# Designing a nanobody against EutM

The target is the bacterial microcompartment shell protein EutM: MEALGMIETRGLVALIEASDAMVKAARVKLVGVKQIGGGLCTAMVRGDVAACKAATDAGAAAAQRIGELVSVHVIPRPHGDLEEVFPISFKGDSNI

The starting nanobody, numbered sequentially rather than by an antibody scheme: DVQLVESGGGLVQAGGSLRLSCAASGFTSSPKPEYWGRQAPGKGREWVSFIISSGSYKAYASSVKGRFTISRDNAKNTLYLQMNNLKPEDTALYYCAKITGRGPYGGSYSWGQGTQVTVSS

Folding the sequences together gives this model.
Amino acid sequence: MEALGMIETRGLVALIEASDAMVKAARVKLVGVKQIGGGLCTAMVRGDVAACKAATDAGAAAAQRIGELVSVHVIPRPHGDLEEVFPISFKGDSNI
Amino acid sequence: DVQLVESGGGLVQAGGSLRLSCAASGFTSSPKPEYWGRQAPGKGREWVSFIISSGSYKAYASSVKGRFTISRDNAKNTLYLQMNNLKPEDTALYYCAKITGRGPYGGSYSWGQGTQVTVSS
Repeated sequence: MEALGMIETRGLVALIEASDAMVKAARVKLVGVKQIGGGLCTAMVRGDVAACKAATDAGAAAAQRIGELVSVHVIPRPHGDLEEVFPISFKGDSNI
Repeated sequence: DVQLVESGGGLVQAGGSLRLSCAASGFTSSPKPEYWGRQAPGKGREWVSFIISSGSYKAYASSVKGRFTISRDNAKNTLYLQMNNLKPEDTALYYCAKITGRGPYGGSYSWGQGTQVTVSS
């Protein structure tokens, strides 16, 4: 079961930089980017736990250099059939 | 610094297609994410699409998803925006951009003169 890494920023520009940094830093796939309102944006990556932690650390640093980092989360063992329950995929589904 | 030059705009009828190019010149120390934005007369800036430096993830504004495709040719150091099924509301100055610092929307960017796209009904 792949882990899930998430970064939230204020502003899309910081999120774009964080997303790029995450995939450069570790073997993760960017599986979604969403704007959720109030200037808040979220990016999600999948990979093993160590990869998600390394990716989100690098992404957080990049976000802080460019703009405002709001939060970072890593879910090591997402509950069972996550893709069947949550609409998290890497079909390029983004609401931006 | 890197200079960005947009081209490929023009006048086209609704339903038509255009391909925009953004040529980068100068030196960069590493690949960076790139994006397209647009600004219609009397309206604020609207982001259109971005691509991360590896090319493995692309995103689109909901207003253009399914009609526009972002791509990059690394050998030519050129970013593209293929625009299909164009609509009058796509009329705008289109620009490519790089992130330059902090701003009220999570960053600021600079662009060249842009390339005008005008879609007639």

All structures and binding outcomes here are computed predictions, and none has been checked by experiment.

## CDR1 and CDR3 along the target's helices

What comes of P to S at position 31 in CDR1, where the proline's backbone hydrogen-bonds to target K24?

Prediction: The mutant is about level with the parent sequence, which is retained. The pose shifts, but S31 makes the same bond, plausibly because a backbone contact needs no particular side chain.

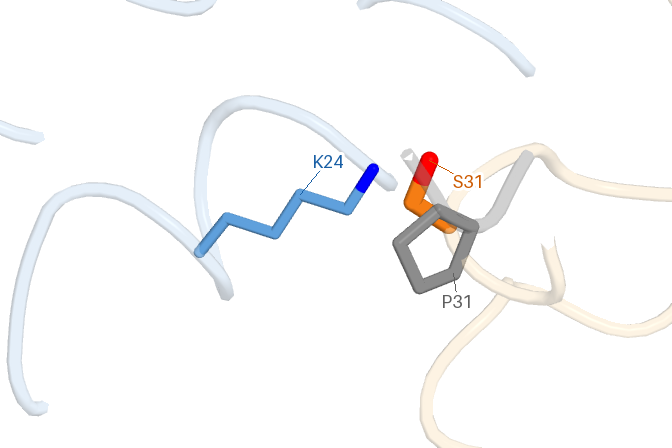
P to S at position 31 beside target K24, with the old side chain gray, the new one orange and target residues blue. Here and below, any dashes link polar atoms that lie close in one sampled model; some don't hold up in repeat predictions, and the text doesn't count them.

Binder I99 in CDR3 rests against target V13 and E17. What does I to L at position 99 do?

Prediction: Modelled binding is essentially unchanged, and isoleucine stays. L99 touches target E17 and I66, so a similar hydrophobic side chain seems to trade one neighbour for another.

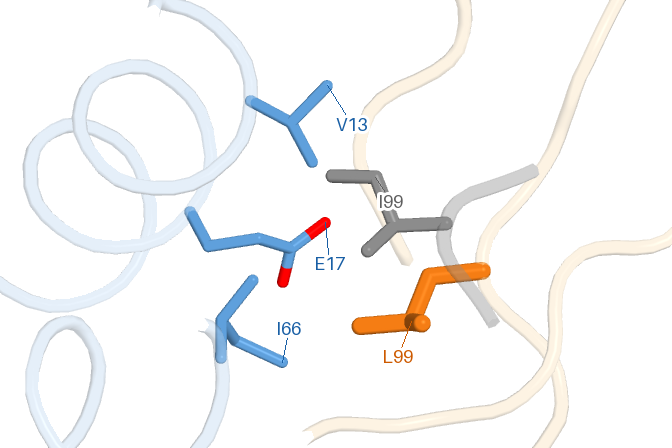
I to L at position 99, with target V13, E17 and I66.

What about I to A at position 99, shortening that contact with target V13 and E17, plus Y to P at position 105, a CDR3 site with no lasting target contact?

Prediction: The pair comes out about even and is not adopted. A99 still touches target E17, P105 finds no steady partner, and binder I52 loses target L30. Bulk at position 99 appears dispensable here.

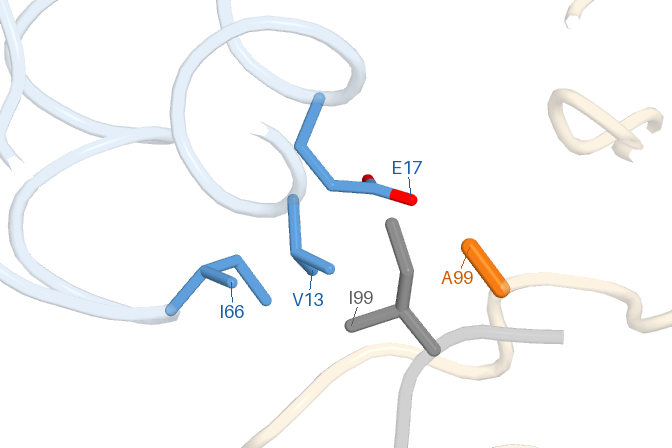
I to A at position 99, with target V13, E17 and I66.

Binder P33 in CDR1 nestles against target I16, E17 and D20, while G106 in CDR3 bonds backbone to backbone with target A14. How do P to Y at position 33 and G to D at position 106 fare?

Prediction: The mutant falls far behind in the prediction and is dropped. It has no reliable placement on the target. The large ring may crowd the helix, or aspartate may disturb CDR3.

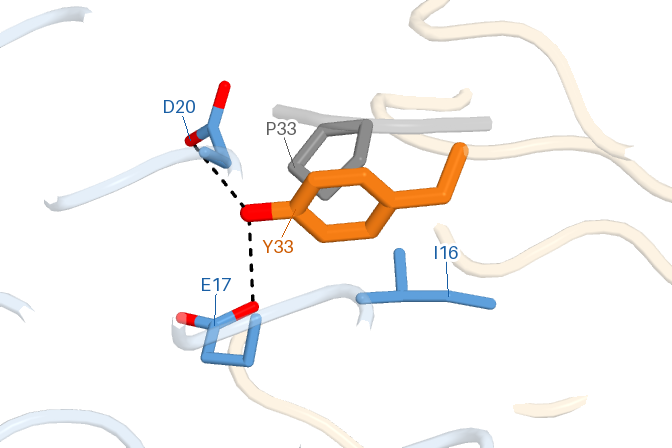
P to Y at position 33, with target I16, E17 and D20.

What if P to D at position 33, facing the same helix, accompanies R to H at position 102, whose arginine in CDR3 grazes target R65 and I66?

Prediction: Predicted binding is weaker, so the parent sequence stands. The pose is too uncertain to show contacts. Aspartate could be repelled by target E17 and D20, though losing the arginine may also matter.

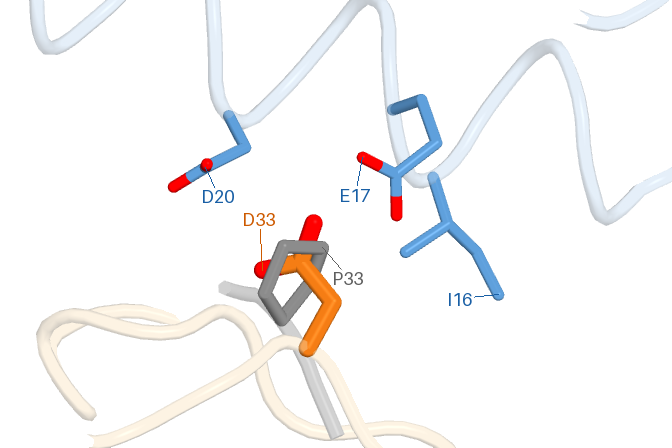
P to D at position 33, with target I16, E17 and D20.

What follows from P to G at position 33 and G to E at position 106, again altering the proline on the helix and the glycine bonded to target A14?

Prediction: This pair comes out far behind, with no dependable pose, and is discarded. Glycine lacks proline's rigidity and contact surface, while glutamate may not fit where the backbones meet. Either could be responsible.

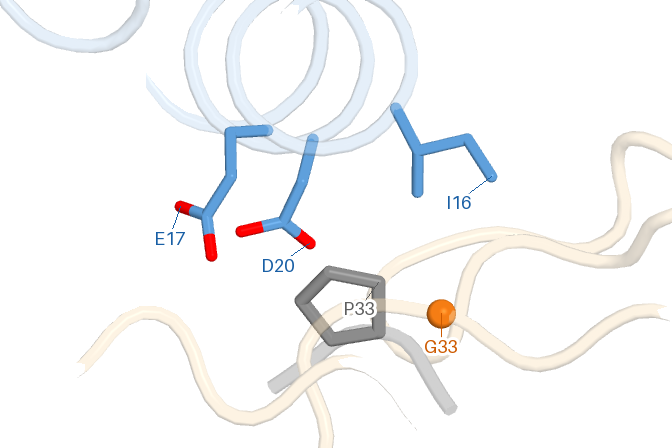
P to G at position 33, with target I16, E17 and D20.

## CDR2 and the neighbouring loops

In CDR2, I52 lies against target D20, V23 and L30, and K58 brushes target G92. What is the effect of I to L at position 52 with K to S at position 58?

Prediction: The mutant comes out ahead in the prediction and becomes the parent sequence. L52 meets target S19 and D20, S58 skims target S94, and binder Y57 loses target G32. Leucine's shape may suit the helix better, but the contacts do not clearly explain the gain or assign it to either change.

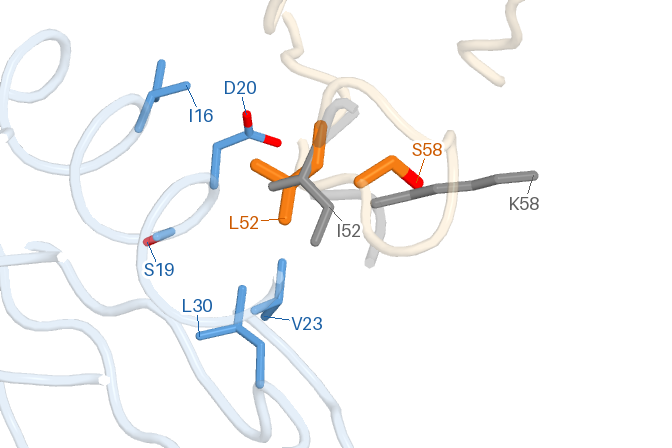
I to L at position 52 and K to S at position 58, with target I16, S19, D20, V23 and L30.

Binder I99 now touches target V13 and I16. How does I to Y at position 99 compare?

Prediction: Predicted binding is much weaker, and isoleucine remains. Y99 contacts target E17 and I66 in a shifted pose. A site that tolerates leucine and alanine probably lacks room for an aromatic ring.

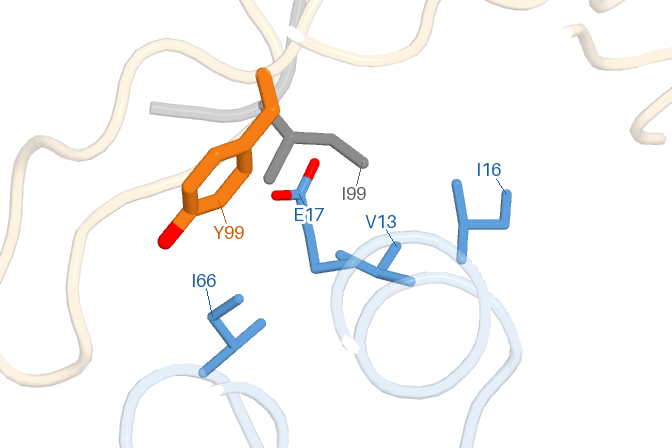
I to Y at position 99, with target V13, I16, E17 and I66.

Binder Y57 covers L30 and V33 on a target strand and hydrogen-bonds to the V33 backbone. What happens with Y to V at position 57 and S to P at position 58, which lightly touches target S94?

Prediction: The mutant trails by a wide margin and is set aside, its placement uncertain. Valine may be too short to replace tyrosine on the strand, and proline may distort CDR2.

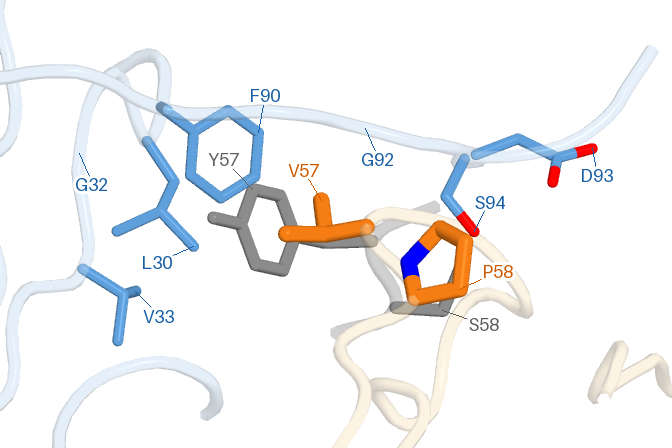
Y to V at position 57 and S to P at position 58, with target residues including L30, V33 and S94.

Binder S29 in CDR1 makes no consistent contact with the target. What does S to F at position 29 bring?

Prediction: Predicted binding is stronger, and the change is carried forward. F29 has no steady partner either, although binder K65 regains a salt bridge to target D93 that the starting design has. The effect may be indirect, as local contacts do not explain it.

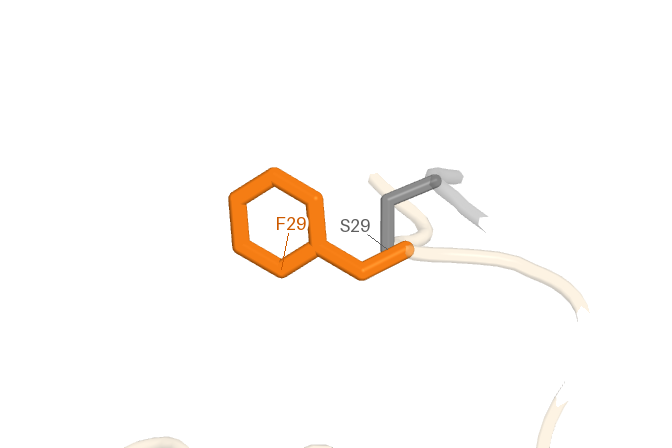
S to F at position 29, with no target residue near enough to draw.

Binder Y57 lies on target L30 and V33, bonding to the V33 backbone and to target S94, while Y109 in CDR3 touches target V13. What about Y to F at both positions 57 and 109?

Prediction: The mutant comes out behind, so both tyrosines stay. F57 touches target L30, G32, V33 and G92 but makes no hydrogen bonds, while F109 keeps target V13. The missing hydroxyl at position 57 is the likelier cause, though it is not tested alone.

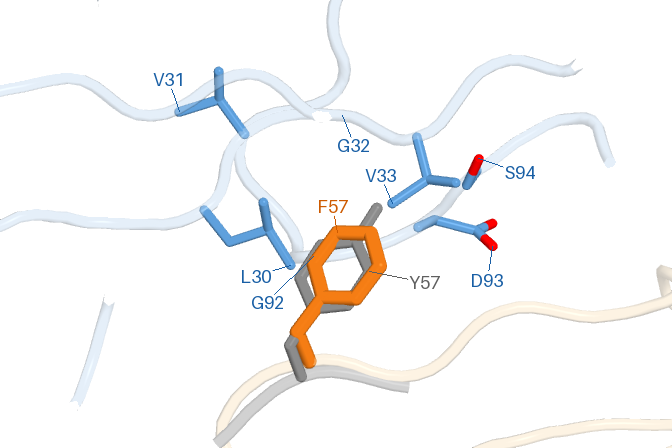
Y to F at position 57, with target residues including L30, G32, V33, G92 and S94.

## The helical face around target V13 and E17

Binder P33 sits against target I16 and D20, and nearby Y35 has no regular target partner. How do P to K at position 33 and Y to W at position 35 turn out?

Prediction: Modelled binding is far weaker, no trustworthy pose emerges, and neither change is kept. Lysine might complement the helix's acidic residues, but the site may need proline's compact shape. The bulkier tryptophan could also interfere.

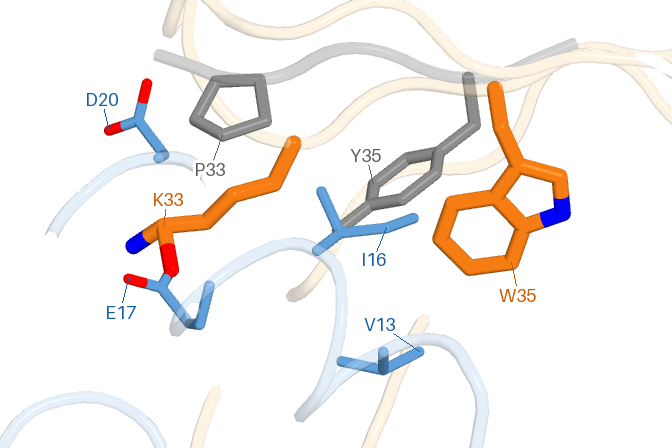
P to K at position 33 and Y to W at position 35, with target V13, I16, E17 and D20.

What results from P replacing the isoleucine that now contacts target V13, E17 and I66, that is, I to P at position 99?

Prediction: The mutant falls behind the parent sequence and is dropped. P99 holds no steady target contact, and binder Y57 gains target G92 but loses its bond to the target V33 backbone. Since alanine is tolerated, proline's backbone constraint is a more likely problem than its size.

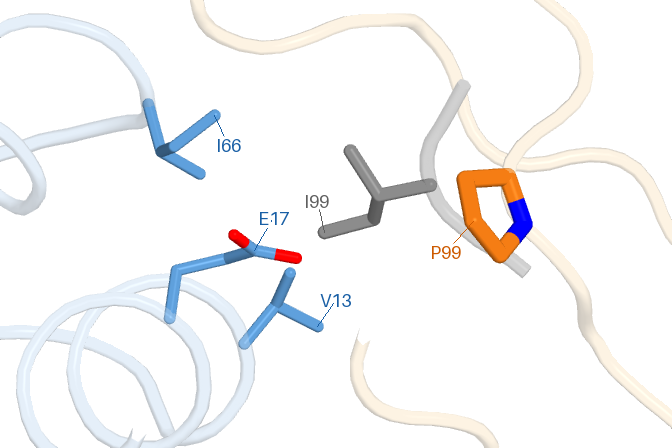
I to P at position 99, with target V13, E17 and I66.

Binder Y109 leans on target V13. What does Y to L at position 109 do?

Prediction: It comes out ahead in the prediction and enters the parent sequence. L109 only grazes target V13, but binder Y35 gains a hydrogen bond to target E17. The smaller side chain may let its neighbours settle against the helix.

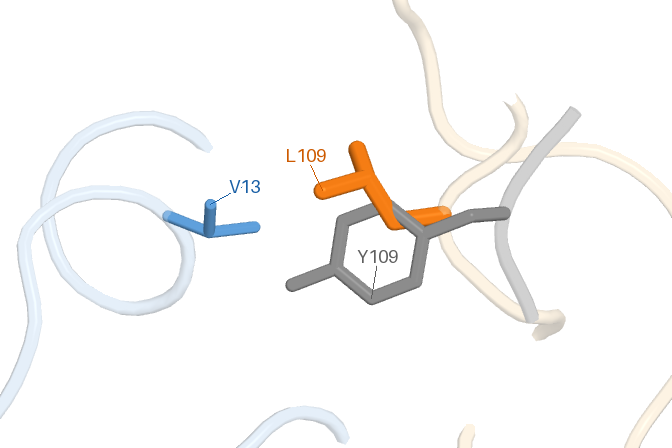
Y to L at position 109, with target V13.

## Target D20, K24 and their surroundings

Binder S53 in CDR2 hydrogen-bonds to target D20 and K24, while Y57 spans target L30, G32 and V33 and bonds to the V33 backbone and target S94. What of S to H at position 53 with Y to V at position 57?

Prediction: Predicted binding is much weaker, and the pair is rejected. No pose is reliable enough to interpret. Both changes remove a hydrogen-bonding hydroxyl, which may loosen CDR2 from helix and strand at once.

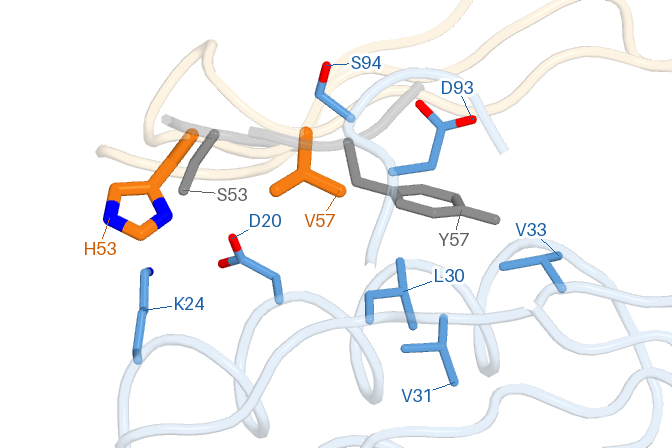
S to H at position 53 and Y to V at position 57, with target residues including D20, K24, L30, V33 and S94.

Binder P31 now just reaches target K24, and G107 in CDR3 has no stable target contact. How do P to S at position 31 and G to P at position 107 fare?

Prediction: With stronger predicted binding, this mutant becomes the parent sequence. The S31 backbone bonds to target K24, and P107 fits against target V13, A14 and I66. Binder Y35 gains target V13, and binder R102 gains target I66 and a bond to the target Q64 backbone, though Y57 loses its bond to target V33. Because the serine change alone is neutral in the starting design, proline filling a hydrophobic patch is a plausible but unproven explanation.

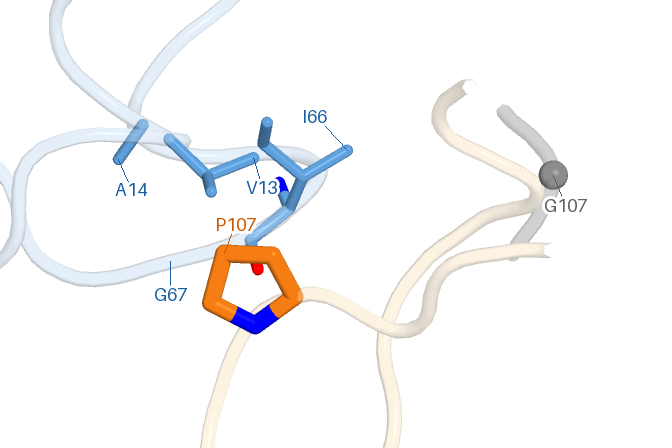
G to P at position 107, with the old binder laid onto the new pose beside target V13, A14, I66 and G67.

Binder S53 bonds to target D20 through its backbone, and to target D20 and K24 through its hydroxyl. What happens with S to Y at position 53?

Prediction: The mutant lands far behind in the prediction, and serine stays. Y53 keeps the backbone bond and lies across target D20, V23 and K24, but the side-chain bonds vanish. Binder Y57 recovers its bond to target V33, while Y35 loses target V13. A large ring apparently cannot replace a small hydroxyl between these charged residues.

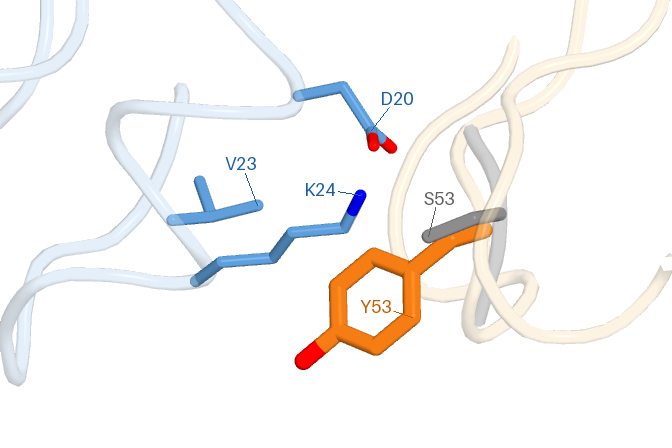
S to Y at position 53, with target D20, V23 and K24.

## The interface as a whole

The best design overall: DVQLVESGGGLVQAGGSLRLSCAASGFTFSSKPEYWGRQAPGKGREWVSFILSSGSYSAYASSVKGRFTISRDNAKNTLYLQMNNLKPEDTALYYCAKITGRGPYGPSLSWGQGTQVTVSS

It carries F29, S31, L52, S58, P107 and L109. Its interface is confidently modelled, and its predicted binding is much stronger than that of the starting nanobody.

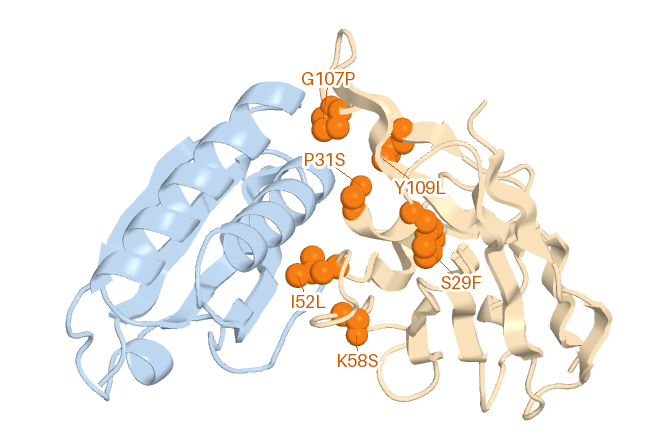
The final complex, with the target pale blue, the binder pale orange and side chains that differ from the start as orange spheres.

Along the target helix running from L12 to K24, the predictions favor compact binder residues: proline at 33 against target I16, E17 and D20, leucine at 52 against target D20 and V23, and serine at 53 bonding to target D20 and K24. Binder Y35 supplies a hydroxyl for target E17, while position 31 reaches target K24 through its backbone.

The hydrophobic patch around target V13, A14 and I66 is best served in the models by proline at 107, leucine at 109 and a modest aliphatic residue at 99, with binder R102 bonding to the target backbone alongside. On the strand, the predictions favor tyrosine at 57, its ring on target L30 and V33 and its hydroxyl bonded to target S94. Binder W47 and F50 add hydrophobic contact and K65 pairs with target D93, though none of these is varied. Phenylalanine at 29 is favored without an evident contact.

The predictions argue against tyrosine at 53 and tyrosine or proline at 99. They also discourage replacing binder P33, Y57 or G106, although that evidence comes entirely from paired changes.